Side-chain swaps in a minibinder against a Fictibacillus DUF5662 family protein

The target site, on a DUF5662 family protein from Fictibacillus, mixes aromatic and aliphatic side chains with charged groups and exposed backbone. A binder must cover the greasy surfaces without stranding the polar groups beside them. All structures and outcomes here are computational predictions, and none comes from an assay.

Target: MPAYGKYLLYIFEHKLNVFIECWKLGLYVQAFTHDLSKLHPAEFFTYAKKFYSDEKPSEVEWQYAWLHHQHHNKHHWNYWVVDQLKREAVPIPRKFILEMICDYKSISRR

Starting binder, 67 residues: QSPEERYEAEDQAALAERKELIRKAAGDDPAIAEAAIDQLQVMVVNGRLIPRSPKSRRSFQEFDAML

The predicted pose of the binder on its target:
């Protein structure tokens, strides 16, 4: 049970840190929208168990949550994959590469 | 070295390169950061962010999920 509260606190702290980094780069829309899908039921409960609970999700549960996340977040490289088997992807729009970097900066501040 | 072992090694090298380029892109030198961003885009279009080995898929996913 504390896992859901801990994950919610993490989401808030993470989004605030990324907001600051995105704002510095003029990414004003992404400053607000970054990782909003983490609050969606398709991701929230499974992610909370994955990272904050001793009772881990099954591999299938985790894969569904991760698929939802990568399909809803353009700062993940998998979003831009056209064909996994042929290893084909399109160029990532620069603002989403910058969002990915802001994400990295916010995590590495510790 | 089997083809699978070679693919795993190539995937791990690509993951390490991606991590280093992100670190450089996050750094304070604008010229180095811009070059790193350009190199990240090259990795994307060359398919090097997509692992060939099933073992590498977990490593790539764990890195991406931390972000």
């Amino acid at each position: 049970m504390p896992a859901y509260g801990k994950y919610l606190l993490y989401i808030f702290e993470h989004k605030l840190n990324v907001f600051i980094e995105c704002w510095k780069l003029g990414l004003y829309v992404q400053a607000f929208t970054h990782d909003l899908s983490k609050l969606h039921p398709a991701e929230f409960f499974t992610y909370a168990k994955k990272f904050y609970s001793d009772e881990k999700p099954s591999e299938v549960e985790w894969q569904y949550a991760w698929l939802h996340h990568q399909h809803h977040n353009k700062h993940h490289w998998n979003y831009w994959v056209v064909d996994q088997l042929k290893r084909e992807a399109v160029p990532i729009p620069r603002k989403f590469i910058l969002e990915m970097i802001c994400d990295y900066k916010s995590i590495s501040r510790r | 070295q089997s083809p699978e072992e070679r693919y795993e090694a190539e995937d791990q090298a690509a993951l390490a390169e991606r991590k280093e380029l992100i670190r450089k892109a996050a750094g304070d030198d604008p010229a180095i950061a811009e070059a790193a961003i350009d190199q990240l885009q090259v990795m994307v279009v060359n398919g090097r962010l997509i692992p060939r080995s099933p073992k590498s898929r977990r490593s790539f996913q764990e890195f991406d999920a931390m972000l």

Each trial swaps binder residues in the incumbent, the best design so far.

1. L40A, G47W and I50R alter residues that touch target W77 (L40), V81 (I50) and, through backbone hydrogen bonds, R87 (G47, I50). Predicted affinity decreases sharply. No reliable pose emerges; lost packing, a crowded loop or repulsion from R87 could each be responsible.

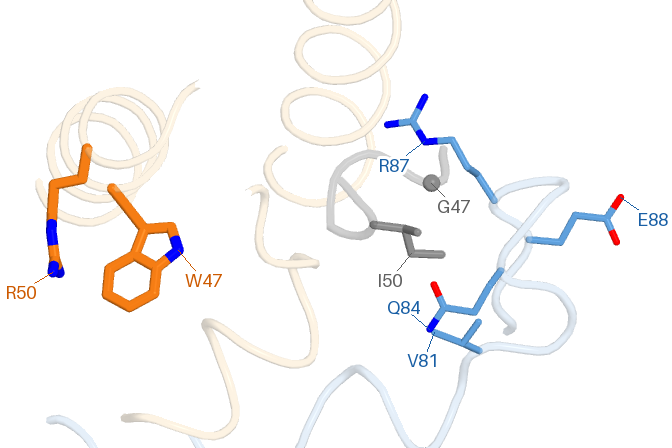
I50R and G47W, overlaid on the earlier pose near target V81, Q84, R87 and E88, with old side chains gray, new ones orange and target residues blue. Only one of the repeated predictions is pictured each time, with dashes for its possible hydrogen bonds; the text goes by what most predictions agree on, which may be fewer bonds.

2. R18Y replaces a helix 1 arginine lying against target W77. It is likely an improvement and becomes the incumbent. Tyrosine keeps that contact, plausibly because its ring suits the indole better. Binder D64 also leaves target W66 to hydrogen-bond with Q70 and H76.

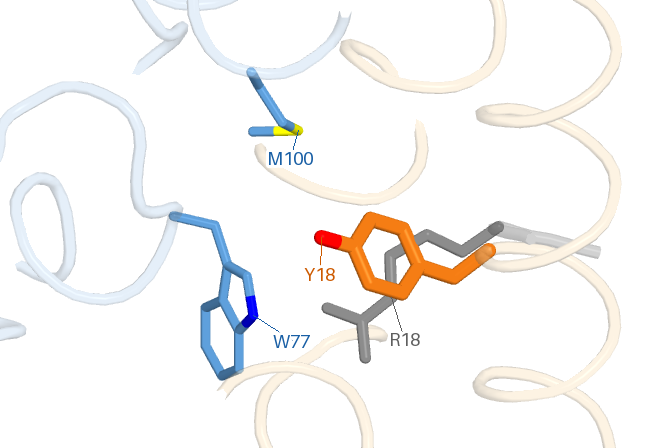
R18Y with target W77 and M100.

3. A25E, A65F and M66R change alanines resting on target I101 and W62, respectively, and a methionine grazing I107. The model expects binding to fall steeply. The binder has no dependable placement, perhaps because charge or bulk intrudes where alanine sat.

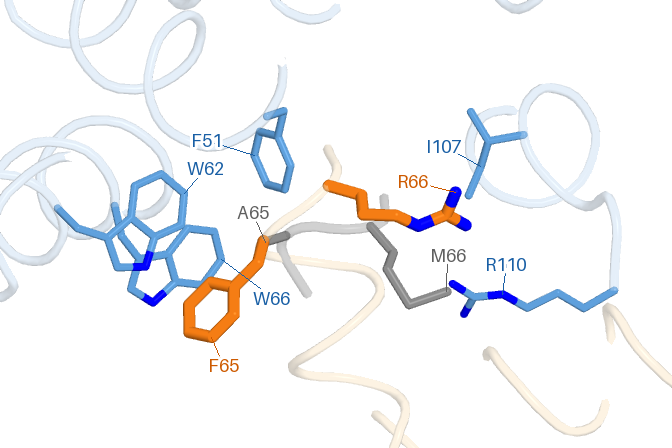
A65F and M66R with target F51, W62, W66, I107 and R110.

4. E34K reverses the helix 2 charge that pairs with target R94. Predicted binding shows no real change from the incumbent. Lysine finds no lasting partner, while binder Y18 and R23 pick up target M100 and Y104. The salt bridge appears dispensable, or these gains offset it.

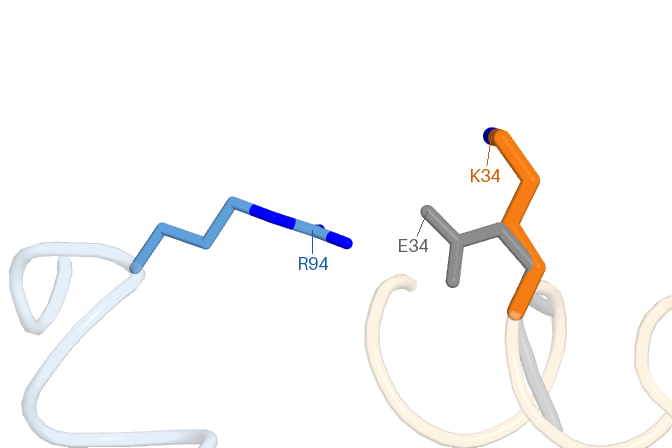
E34K with target R94.

5. I22L, L49M and D64E alter contacts with target Y104, W77 and the Q70/H76 pair, respectively. Together they push predicted binding upward and are carried forward. L22 adds target M100, M49 stays on W77, and E64 reaches W66 while still bonding to H76. Broader packing may explain the gain, though no swap is isolated.

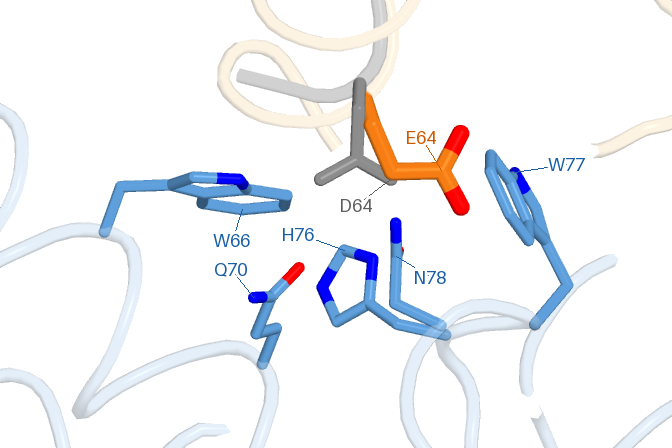
D64E with target W66, Q70, H76, W77 and N78.

6. Q41W, I50E and E64N change residues covering target P91/I92/I97, V81/Q84/R87 and W66/H76, respectively. This sequence is predicted to bind more loosely. W41 loses target P91, and E50 stops packing against Q84 and R87. These losses may outweigh the new hydrogen bond from N64 to target N78.

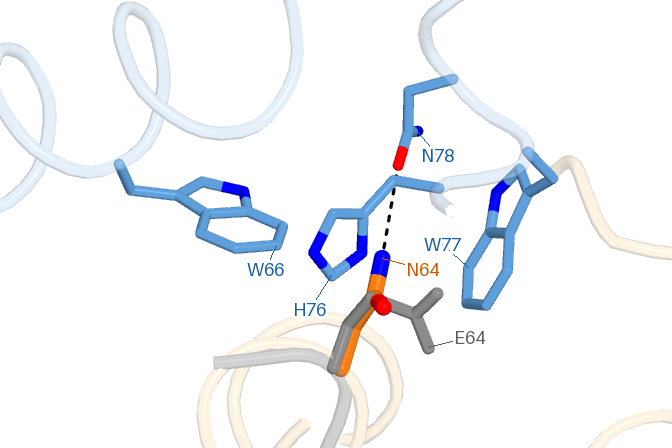
E64N with target W66, H76, W77 and N78.

7. V44W, M49W and I50H put rings at positions touching target I92, W77 and V81/Q84/R87, respectively. Modelled affinity decreases greatly. W44 spreads across target W77, W80, V81 and A89, but H50 loses V81 and Q84, and binder I37 leaves target I97. The added bulk may disturb the surrounding fit.

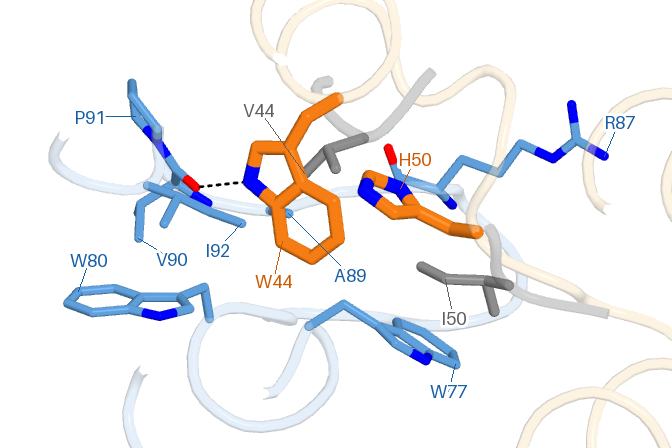
V44W and I50H with target W77, R87, A89 and I92.

8. A25V, R52D and Q61A alter an alanine on target I101, an arginine beside the like-charged R87, and a glutamine that hydrogen-bonds to W62 and Q63. The set is likely a major setback. D52 forms a salt bridge with target R87, but A61 keeps only its W66 packing and V25 brings more bulk to I101. Either could outweigh the charge pairing.

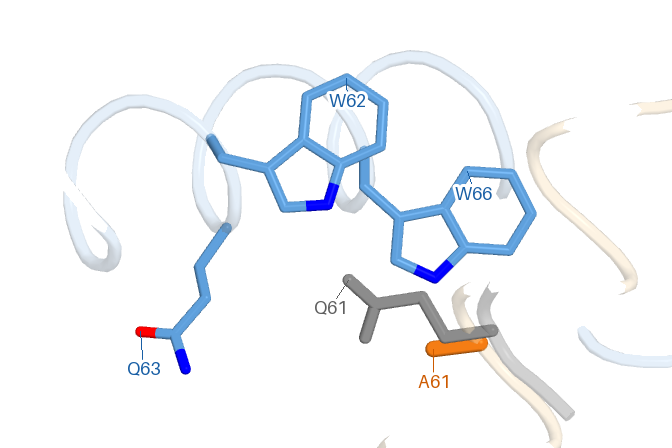
Q61A with target W62, Q63 and W66.

9. I50M, F60V and A65M change residues against target V81/Q84/R87, W77 and W62/W66, respectively. The model expects binding to hold, and the incumbent stays. All keep their partners and M50 adds target W77, suggesting some latitude among nonpolar side chains here.

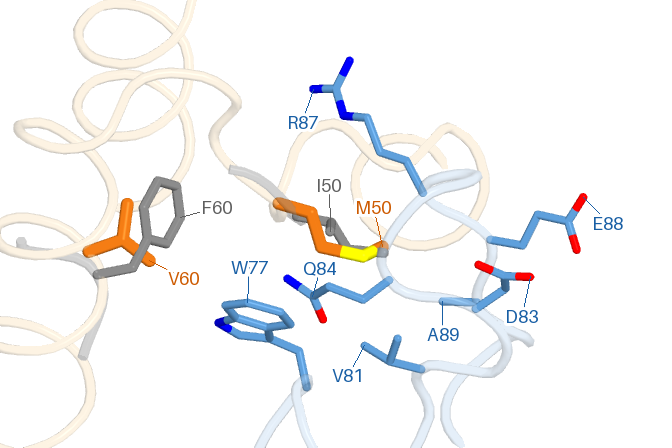
I50M and F60V with target W77, V81, Q84 and R87.

10. L40Y and V42R replace helix 2 residues that currently lack steady target contacts, while M49L restores leucine against target W77. The prediction improves on the incumbent, which this variant replaces. Y40 covers target I92, I97 and M100, R42 remains unengaged, and L49 keeps W77. Filling that hydrophobic patch is the likeliest reason, although tyrosine is not tested alone.

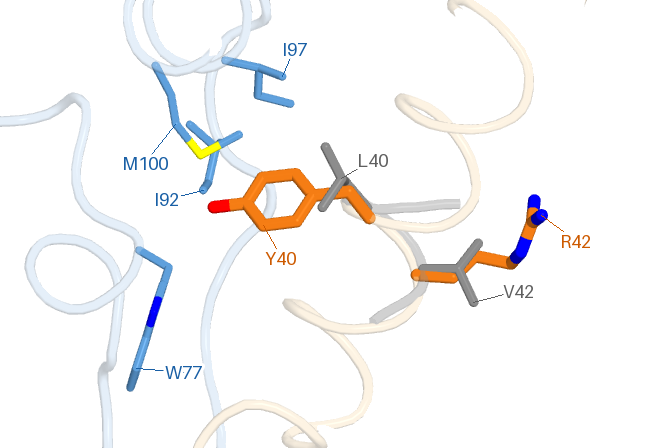
L40Y and V42R with target W77, I92, I97 and M100.

11. A25V, I37L and E64V alter contacts with target I101, I97/I101 and W66/H76/W77, respectively. They drive predicted binding far downward. V25 keeps target I101, L37 loses I97, and V64 only skims its neighbours. Valine cannot replace the glutamate's hydrogen bonds to H76 and W77, which probably contributes.

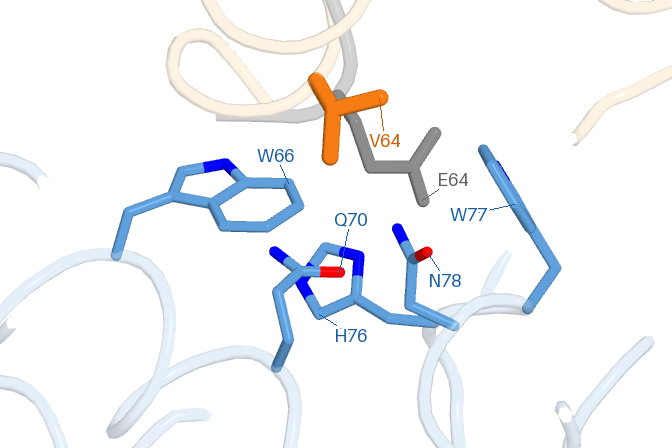
E64V with target W66, Q70, H76, W77 and N78.

12. L49S, I50A and L67I change loop residues lying on target W77, V81/Q84/R87 and Y104/I107, respectively. This sequence is predicted to bind far more loosely. No convincing complex forms, possibly because serine and alanine remove much of the loop's hydrophobic surface.

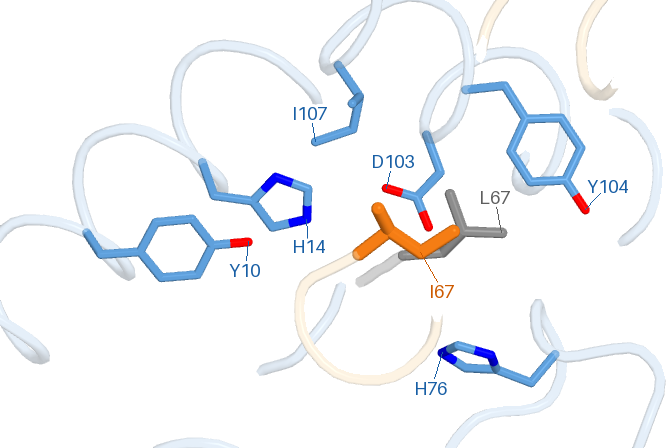
L67I with target Y10, H14, Y104 and I107.

13. R23Y, E34L and I50V affect a glancing contact with target Y104, the R94 salt bridge and packing on V81/Q84/R87, respectively. Computed affinity is maintained, and the incumbent stays. Y23 and L34 merely brush their partners, while V50 keeps target V81 and R87. A smaller branched side chain seems sufficient there.

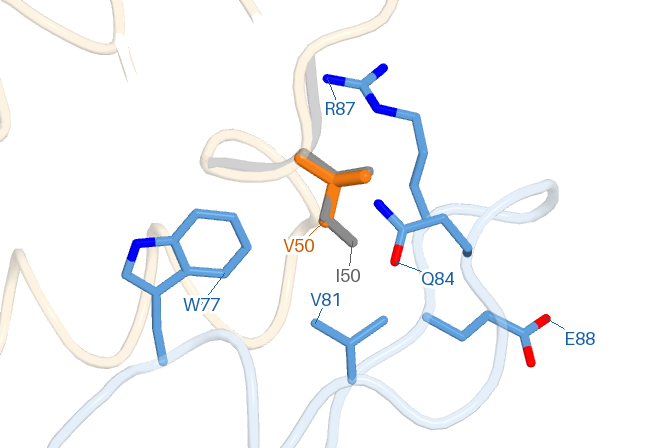
I50V with target W77, V81, Q84 and R87.

14. I50K replaces the loop isoleucine on target V81, Q84 and R87. It is likely a setback. Lysine touches target W77, hydrogen-bonds to Q84 and keeps the backbone bond to R87, but loses V81; binder Y18 also leaves target W77. The tolerated methionine and valine both retain V81, suggesting that nonpolar cover matters, and positive charge near R87 may add a cost.

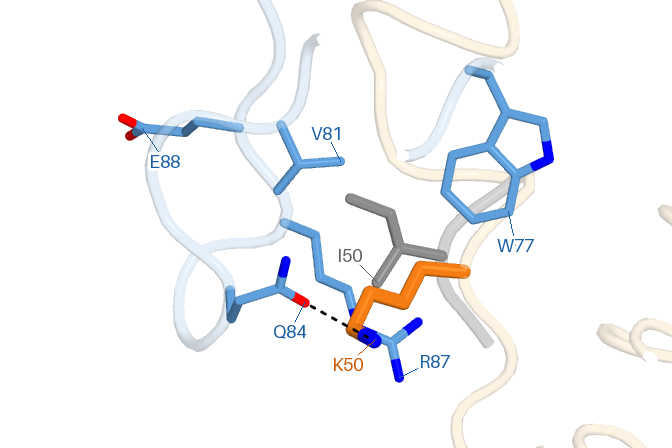
I50K with target W77, V81, Q84 and R87.

15. D11K, I37L and Q41D change residues that graze target R87, rest on I97/I101, and cover P91/I92 while bonding to the I92 backbone, respectively. The model expects binding to fall heavily. The pose is unresolved; a short, charged aspartate may be a poor substitute for glutamine on this nonpolar stretch.

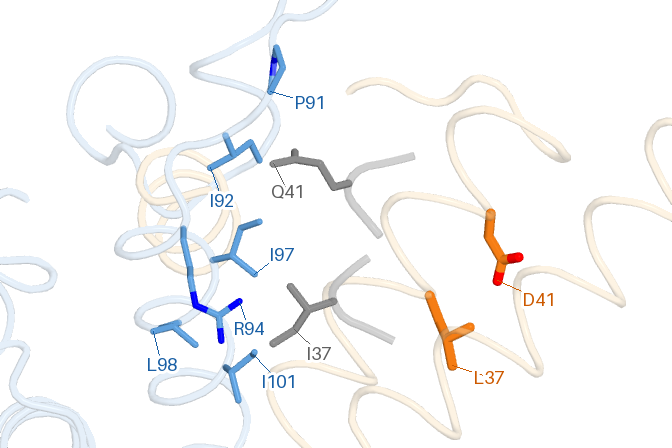
I37L and Q41D, overlaid on the earlier pose near target P91, I92, I97 and I101.

16. R23Y, G47T and Q61V alter a slight contact with target Y104, a backbone bond to R87, and hydrogen bonds to W62/Q63, respectively. The prediction is a large regression from the incumbent. No trustworthy pose results. Since R23Y is tolerated in trial 13, suspicion falls on a constrained loop or the loss of glutamine's polar group.

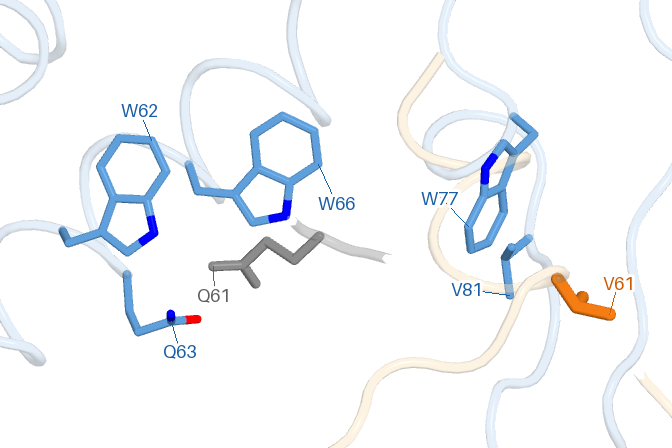
Q61V, overlaid on the earlier pose near target W62, Q63 and W66.

17. A65N replaces the helix 3 alanine against target W62 and W66. Predicted binding barely moves, and the incumbent stays. Asparagine keeps only W62, while binder I50 gains target W77. As methionine is also tolerated, this position seems fairly permissive.

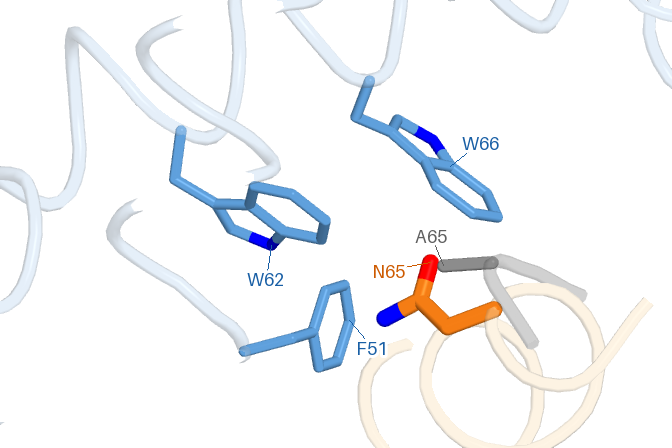
A65N with target F51, W62 and W66.

The best design is that of trial 10, carrying R18Y, I22L, L40Y, V42R and D64E. It has a confidently modelled interface and is predicted to bind far better than the start.

Final binder: QSPEERYEAEDQAALAEYKELLRKAAGDDPAIAEAAIDQYQRMVVNGRLIPRSPKSRRSFQEFEAML

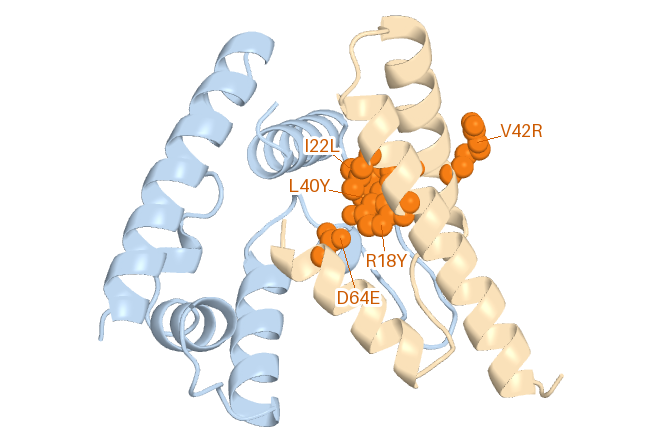
The final complex, with the target pale blue, the binder pale orange and side chains differing from the start as orange spheres.

The predictions favor well-fitted hydrophobic cover: binder Y18 and leucine or methionine at 49 on target W77, L22 on M100/Y104, and I37 and Y40 across the I92/I97/M100/I101 surface. Binder position 50 suits isoleucine, valine or methionine against target V81. The favored polar anchors are binder Q41 to the target I92 backbone, the loop backbone at 47 and 50 to R87, Q61 to W62/Q63, and E64 to H76/W77. The salt bridge to target R94 appears optional.

The clearest thing to avoid is lysine at binder position 50. Enlarging A25 or G47, placing tryptophan at 44 or 49, using leucine at 37, and replacing Q41 or Q61 also accompany weaker predicted binding, though only in combined swaps, so their individual costs remain uncertain.